The starting design is a 126-residue nanobody that sits against the helices of an HTH lysR-type domain-containing protein from Streptomycetaceae. All structures and outcomes here are computed rather than measured, so read every change in binding as a prediction.

Target sequence: MDVHGRVVRAFVVLAEELHFSRAARILFVSQPTLSKQMKALERTLGVPLFVRDHAGVRLAPSGEAFLPHARQILLAWEGARQAVEGCAREPDEGA

Starting nanobody: QVQLVESGGGLVQAGGSLRLSCAASGRNFNDGAMGWFRQAPGKEREIVGAIYMATLVTYYADSVRGRVTISRDYAQNTVYLQMNSLKPEDTAVYYCAARERAIPISSFRPSKFDYWGQGTQVTVSS

Structure prediction before any mutation:
Amino acid sequence: MDVHGRVVRAFVVLAEELHFSRAARILFVSQPTLSKQMKALERTLGVPLFVRDHAGVRLAPSGEAFLPHARQILLAWEGARQAVEGCAREPDEGA
Amino acid sequence: QVQLVESGGGLVQAGGSLRLSCAASGRNFNDGAMGWFRQAPGKEREIVGAIYMATLVTYYADSVRGRVTISRDYAQNTVYLQMNSLKPEDTAVYYCAARERAIPISSFRPSKFDYWGQGTQVTVSS
Repeated sequence: MDVHGRVVRAFVVLAEELHFSRAARILFVSQPTLSKQMKALERTLGVPLFVRDHAGVRLAPSGEAFLPHARQILLAWEGARQAVEGCAREPDEGA
Repeated sequence: QVQLVESGGGLVQAGGSLRLSCAASGRNFNDGAMGWFRQAPGKEREIVGAIYMATLVTYYADSVRGRVTISRDYAQNTVYLQMNSLKPEDTAVYYCAARERAIPISSFRPSKFDYWGQGTQVTVSS
């Protein structure tokens, strides 16, 4: 399964905003681009993540289930990035 | 038991800089957001800015935009507020706040945050 980290972040932003145009602005992408990214993610996972109705955008049950895991993916990436950043700023004296 | 502890406040000259820290303990807020609010004497508590803990998306109030930066330290469960080009009107008690679940940025106001620090005084002299 091949999912870009930026698409996982886009999913979380949309899940928190529940509004395509606002989420697209936060992500600095066009709304059609965001929509394509979400449809691609849904195809990869084999389930819908969002539902649109006359009341607006909301998470589907699969989207609700995915959200905490999506956050953990982003947190793990940030933790890894900060760990290696520490090495670049203060080189390892002993190894 | 959840605690939010602010530090870094103090007296600074106009044009100066301060960095506030907020250390969270007893719970992580990785599914939610942490933010900075301030209250000047005789005024209502107002948002300064906030950060979503997983995506690192930030929001800043118009009155401070371009002068402040919010960041988090993943390893220390700490959120920072870097304030530059400080003005006398930035004088206030600054509060760290947190909520467990994310909400739209447009909904960030004091009543939507469940946990609060005790506050730290920032005083900017002319």

Numbering is sequential along each chain and follows no antibody scheme. In the binder's CDR1 loop, Asn30 rests on target Leu75 and Asp31 forms a salt bridge with target Arg71. In CDR2, Tyr52 meets the target's acidic pair, Glu16 and Glu17, while binder residues 54 to 57 lie across neighbouring helical surfaces. CDR3 reaches the same pair through Ala102 and Ile105, and framework residues Arg72 and Tyr74 make backbone hydrogen bonds with target Gln82. Each mutant is made from the running best, which is initially this design.

In the Tyr52Lys/Ala54Val mutant, predicted binding is about as strong as in the running best. Binder Tyr52 lies against target Glu16 and hydrogen-bonds to Glu17, whereas lysine forms salt bridges with both. Val54 keeps alanine's contacts with target Arg71 and Leu75 and adds Leu74, while binder Thr55 stops packing against target Arg9. The new contacts bring no clear net benefit, and the pair is not kept.

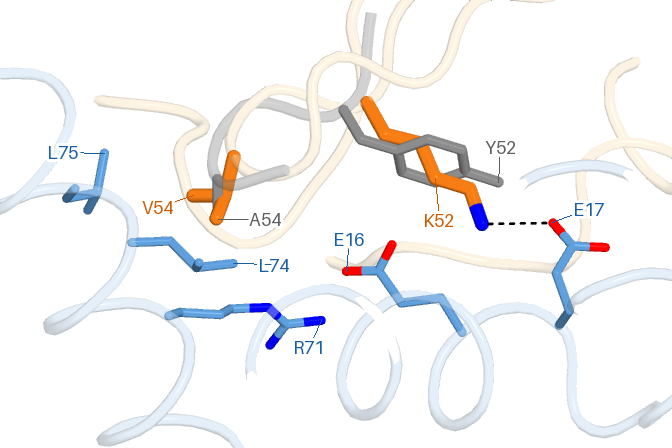
Tyr52Lys/Ala54Val near target Glu16, Glu17, Arg71, Leu74 and Leu75, with old side chains gray, new ones orange and target residues blue. Each close-up shows one of several predicted models, with close polar atoms joined by dashes; some don't hold up in repeat predictions, and the text doesn't count them.

The predicted consequence of Asp31Leu is greatly weakened binding. Binder Asp31 both touches target Arg71 and pairs with its positive charge, and leucine cannot supply that pairing. The mutant has no reliable modelled pose, so the missing salt bridge is a likely cause rather than a demonstrated one.

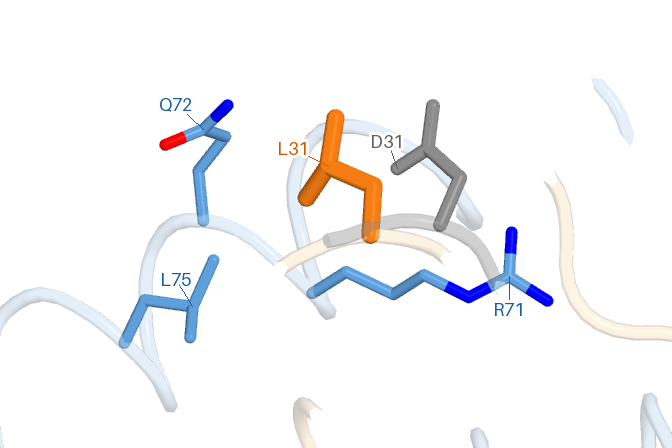
Asp31Leu beside target Arg71, Gln72 and Leu75.

Introducing Asp31Ala/Pro104Ile into the binder is predicted to weaken binding severely. Alanine removes the charge facing target Arg71, while isoleucine replaces a CDR3 proline that only grazes target Glu16 and Glu17. Proline restricts the backbone, so loop shape may suffer too, but no dependable complex emerges to show what either new residue does.

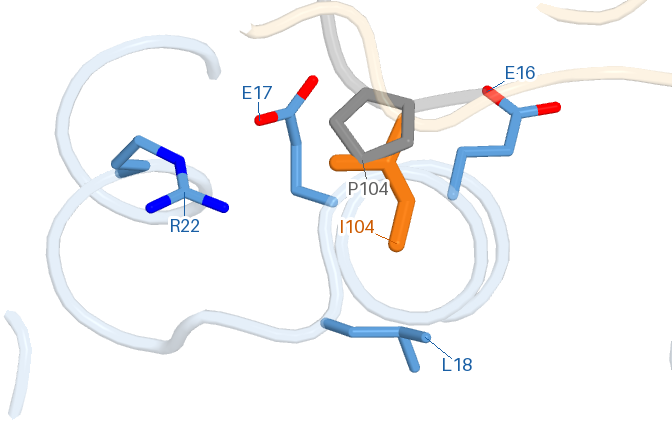
Pro104Ile near target Glu16, Glu17, Leu18 and Arg22, with the mutant laid onto the earlier design's pose.

Between the running best and the Ala54Tyr/Leu56Tyr mutant, the better predicted binder is the running best, by far. Binder Ala54 fits against target Arg71 and Leu75, and binder Leu56 against target Glu78. Two aromatic rings may be too bulky for this stretch of helix, although the mutant cannot be placed confidently enough to tell.

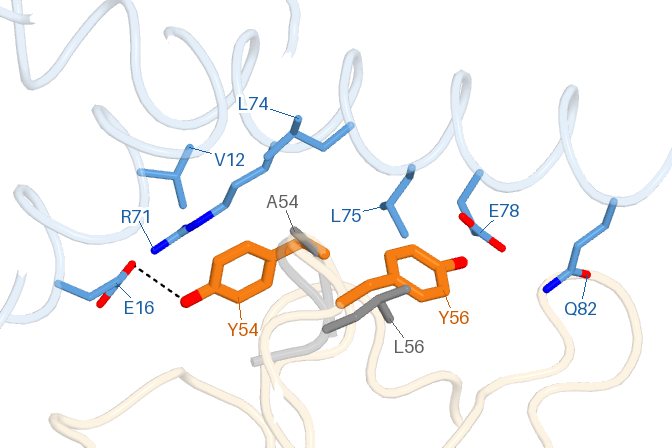
Ala54Tyr/Leu56Tyr among target residues including Arg71, Leu74, Leu75 and Glu78.

In the Ala102Asp mutant, computed binding is far weaker than in the running best. Binder Ala102 rests directly on target Glu16, so aspartate would bring a larger, negative side chain up to another negative charge. Repulsion and crowding are both plausible, though the mutant's pose is uncertain.

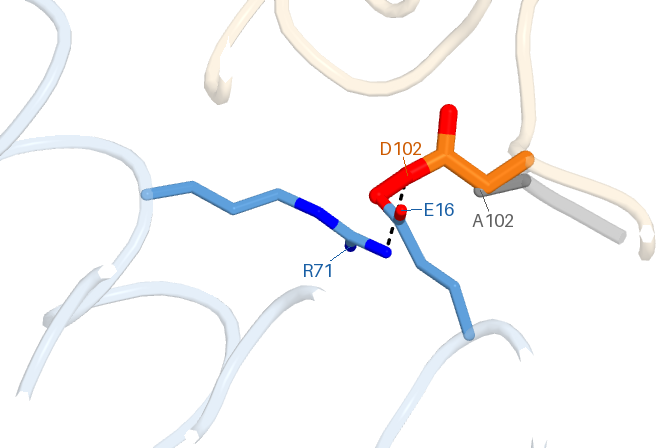
Ala102Asp with target Glu16 and Arg71.

The expected consequence of Ala54Leu/Leu56Tyr is a large loss of binding. Both binder side chains again grow, at position 54 facing target Arg71 and Leu75 and at position 56 facing target Glu78, and again no trustworthy pose results. Because both double mutants at these positions contain Tyr56, bulk at position 54 cannot be singled out as the cause.

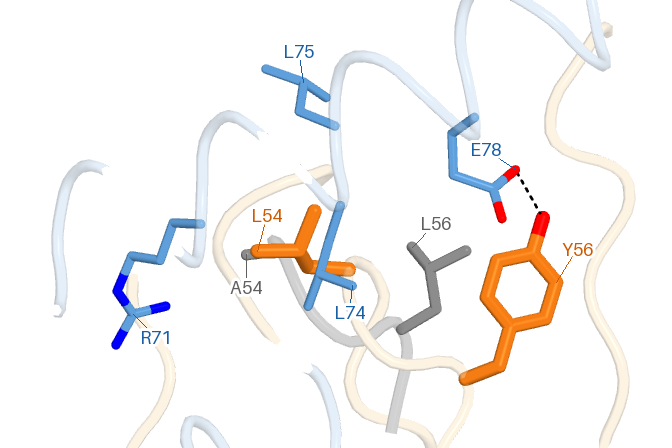
Ala54Leu/Leu56Tyr beside target Arg71, Leu74, Leu75 and Glu78.

Leu56Trp/Pro104Arg in the binder weakens predicted binding. Tryptophan retains leucine's contact with target Glu78. At position 104, where proline brushes the acidic pair, arginine ends up near the like charge of target Arg22, and binder Tyr52 loses its hydrogen bond to target Glu17. These changes suggest a poorer polar match, though the tryptophan may also contribute. A positive residue added near an acidic patch does not necessarily pair with it.

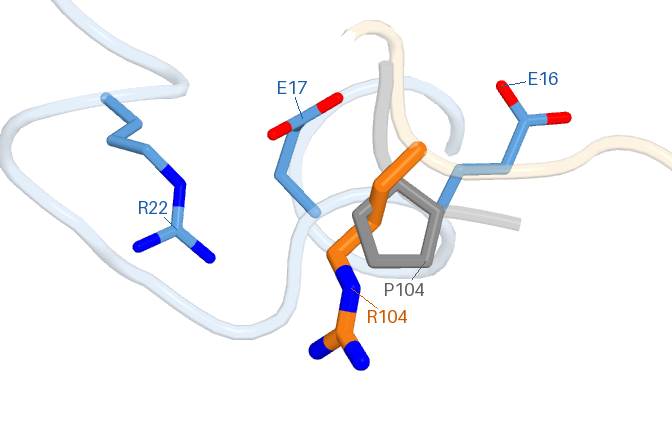
Pro104Arg with target Glu16, Glu17 and Arg22.

Of the running best and the Asp31Tyr/Pro104Ile mutant, the running best is predicted to bind much better. Tyrosine cannot reproduce the salt bridge to target Arg71, and the binder again gives up its proline beside the acidic pair. No convincing pose is found. All three replacements of Asp31 thus fare badly, which suggests its charge matters, although only Asp31Leu isolates the position.

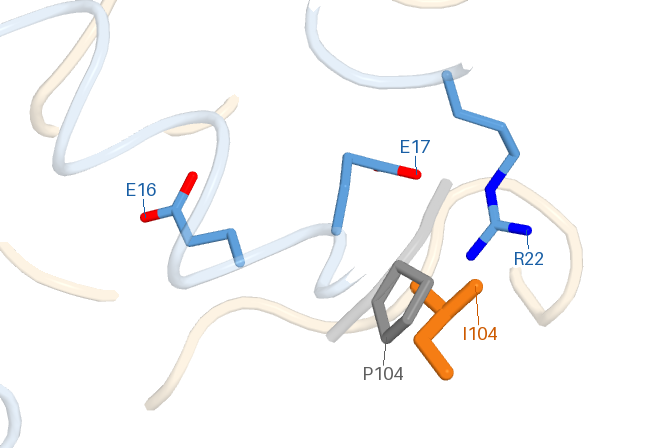
Pro104Ile near target Glu16, Glu17 and Arg22, with the mutant superimposed on the earlier design's pose.

In the Tyr52Lys mutant, predicted binding is stronger than in the running best. Lysine preserves tyrosine's packing against target Glu16 and replaces the hydrogen bond to Glu17 with salt bridges to both glutamates. Its flexible chain and positive tip appear well suited to the acidic pair, even though binder Thr55 loses its packing against target Arg9. Since Tyr52Lys/Ala54Val shows no gain, valine probably cancels the benefit despite its extra contact. Tyr52Lys is carried forward as the new running best.

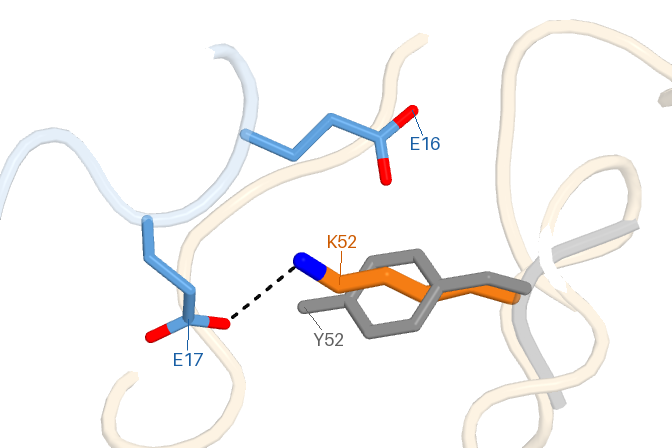
Tyr52Lys facing target Glu16 and Glu17.

The modelled consequence of Ala102Ser/Ser106Leu is essentially preserved binding. Binder Ser102 stays against target Glu16, as alanine does, and adds a hydrogen bond to it. Binder Leu106 reaches target Arg22, where the original serine has no steady partner. A small, neutral hydroxyl group seems tolerated at position 102, but the added contacts yield no clear advantage and the mutant is set aside.

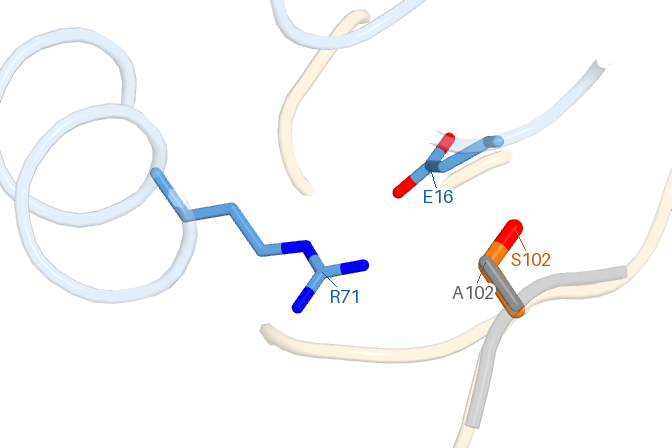
Ala102Ser near target Glu16 and Arg71.

Placing Thr55Glu in the binder sharply weakens computed binding. Like threonine, glutamate makes a backbone hydrogen bond with target Arg9 and lies over Val12 and Val13, but it also brings negative charge close to target Glu16. That repulsion, perhaps with the cost of holding a charge against two valines, probably outweighs a contact gained between binder Ala54 and target Leu75.

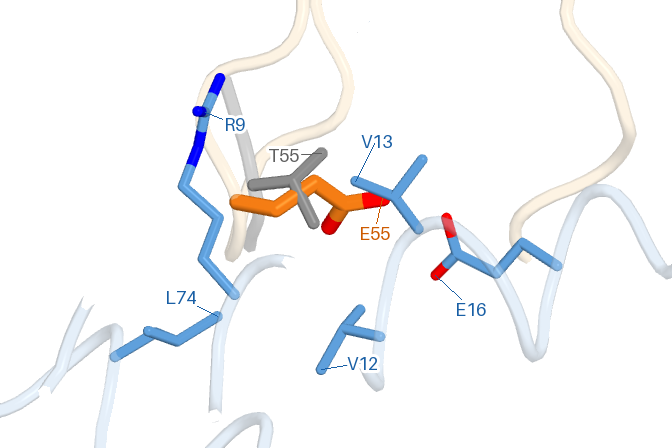
Thr55Glu among target Arg9, Val12, Val13, Glu16 and Leu74.

Between the running best and the Arg101His mutant, neither is clearly the better predicted binder. Binder position 101 belongs to CDR3, yet it makes no lasting target contact as either arginine or histidine, which probably explains the indifference. Arginine is retained.

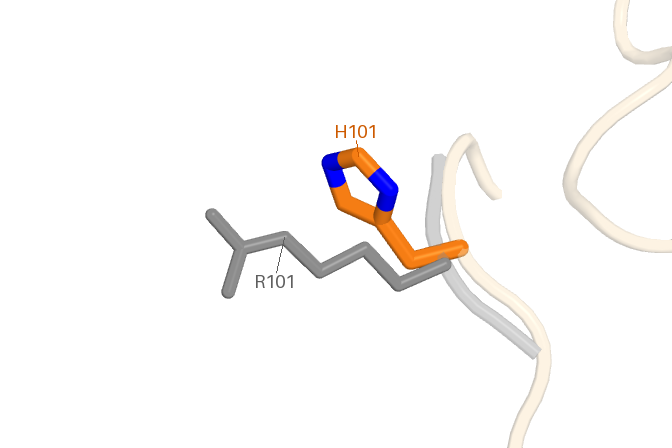
Arg101His, with no target residue close enough to be drawn.

In the Ser106Leu mutant, modelled binding is about as strong as in the running best. Leucine again leans on target Arg22, which the binder's serine does not steadily reach. This contact alone appears to be worth little, and the running best is unchanged.

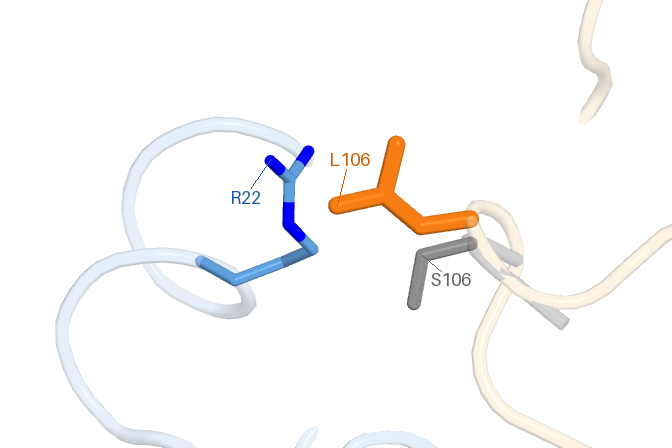
Ser106Leu beside target Arg22.

The predicted consequence of Arg99Leu/Ser106Leu is strengthened binding. Binder position 99 has no steady target contact before or after, and Leu106, replacing a serine with none, only skims target Arg22. Elsewhere, the salt bridge from binder Asp31 to target Arg71, seen in the starting design, is regained. Because Ser106Leu alone is neutral, Arg99Leu appears to make the difference, by itself or together with Leu106. Its own contacts do not explain why, though an indirect effect on loop shape is possible. Both mutations join Tyr52Lys in the running best.

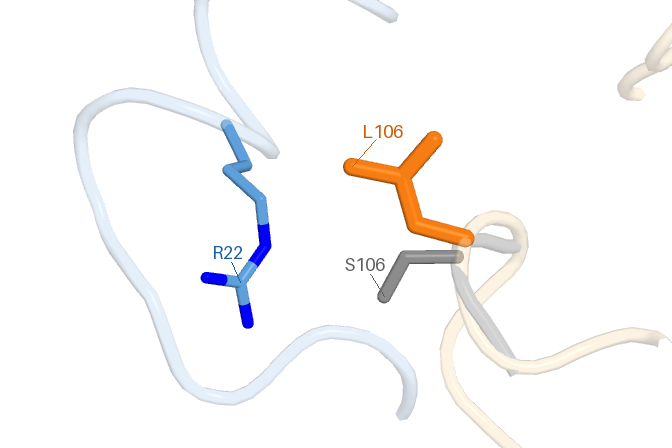
Ser106Leu in the Arg99Leu/Ser106Leu mutant, with target Arg22.

Ile103Leu/Ile105Arg in the binder is expected to weaken binding drastically. Binder Ile103 makes only glancing contact with the acidic pair, whereas Ile105 has a backbone hydrogen bond with target Glu17 and nestles against target Ile26. Putting a charge into that hydrophobic contact is the likelier problem, but the mutant has no reliable pose and neither mutation is tested alone.

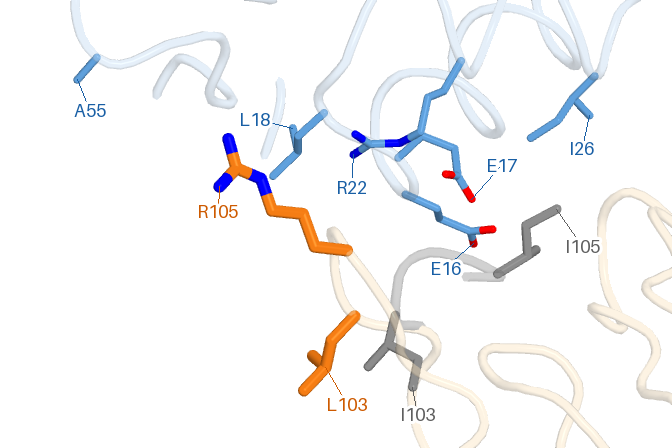
Ile103Leu/Ile105Arg laid onto the earlier design's pose, near target residues including Glu16, Glu17, Arg22 and Ile26.

Of the running best and the Ala102Gln mutant, the running best is the better predicted binder by a wide margin. Glutamine keeps alanine's contact with target Glu16, hydrogen-bonds to it and extends to target Arg71. However, binder Asp31 loses its salt bridge to that arginine, and binder Ile105 no longer rests on target Ile26. The longer side chain seems to gain its contacts by disturbing more valuable ones.

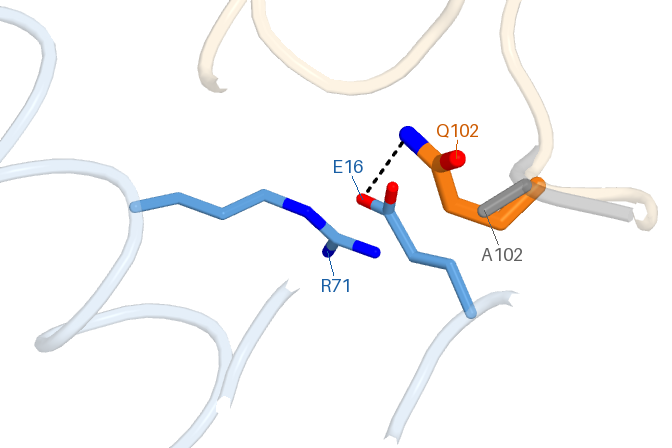
Ala102Gln with target Glu16 and Arg71.

The best design overall is Tyr52Lys/Arg99Leu/Ser106Leu. It is predicted to bind far better than the starting nanobody, and its interface is modelled with moderate confidence.

Final sequence: QVQLVESGGGLVQAGGSLRLSCAASGRNFNDGAMGWFRQAPGKEREIVGAIKMATLVTYYADSVRGRVTISRDYAQNTVYLQMNSLKPEDTAVYYCAALERAIPILSFRPSKFDYWGQGTQVTVSS

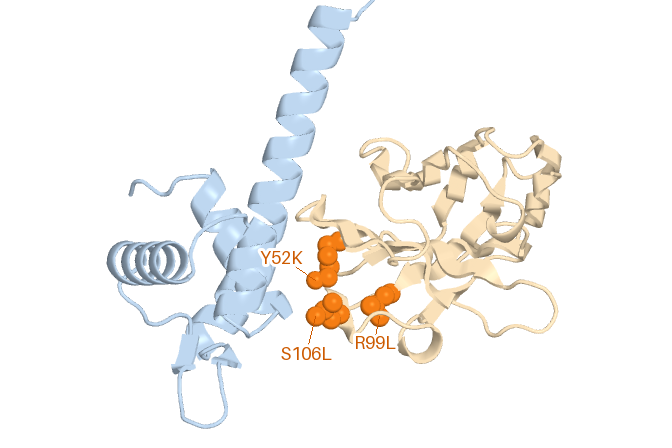
The whole final complex, with the target pale blue, the binder pale orange and the side chains of Tyr52Lys/Arg99Leu/Ser106Leu as orange spheres.

Against this target, the predictions favor a binder that complements two charged sites, with lysine at position 52 for target Glu16 and Glu17 and aspartate at position 31 for target Arg71. Close to target Glu16, they favor compact, neutral binder residues: threonine at 55, over target Val12 and Val13, and alanine or possibly serine at 102. The favored design also keeps its packing contacts, with binder Val57 and Ile105 on target Ile26, Ala54 on target Arg71, Leu56 on target Glu78, Pro104 on target Glu17, and Asn30 and Tyr74 on target Leu75. Leucines at binder positions 99 and 106 are favored together, despite making little direct contact.

The predictions argue against removing the binder's charge at 31, adding acidic residues at 55 or 102, and placing a long side chain at 102. Less certainly, because the evidence comes from paired mutations, they disfavor extra bulk at 54 and 56 and arginine at 104 or 105. Overall, they reward matched charges and preserved packing more consistently than added contacts.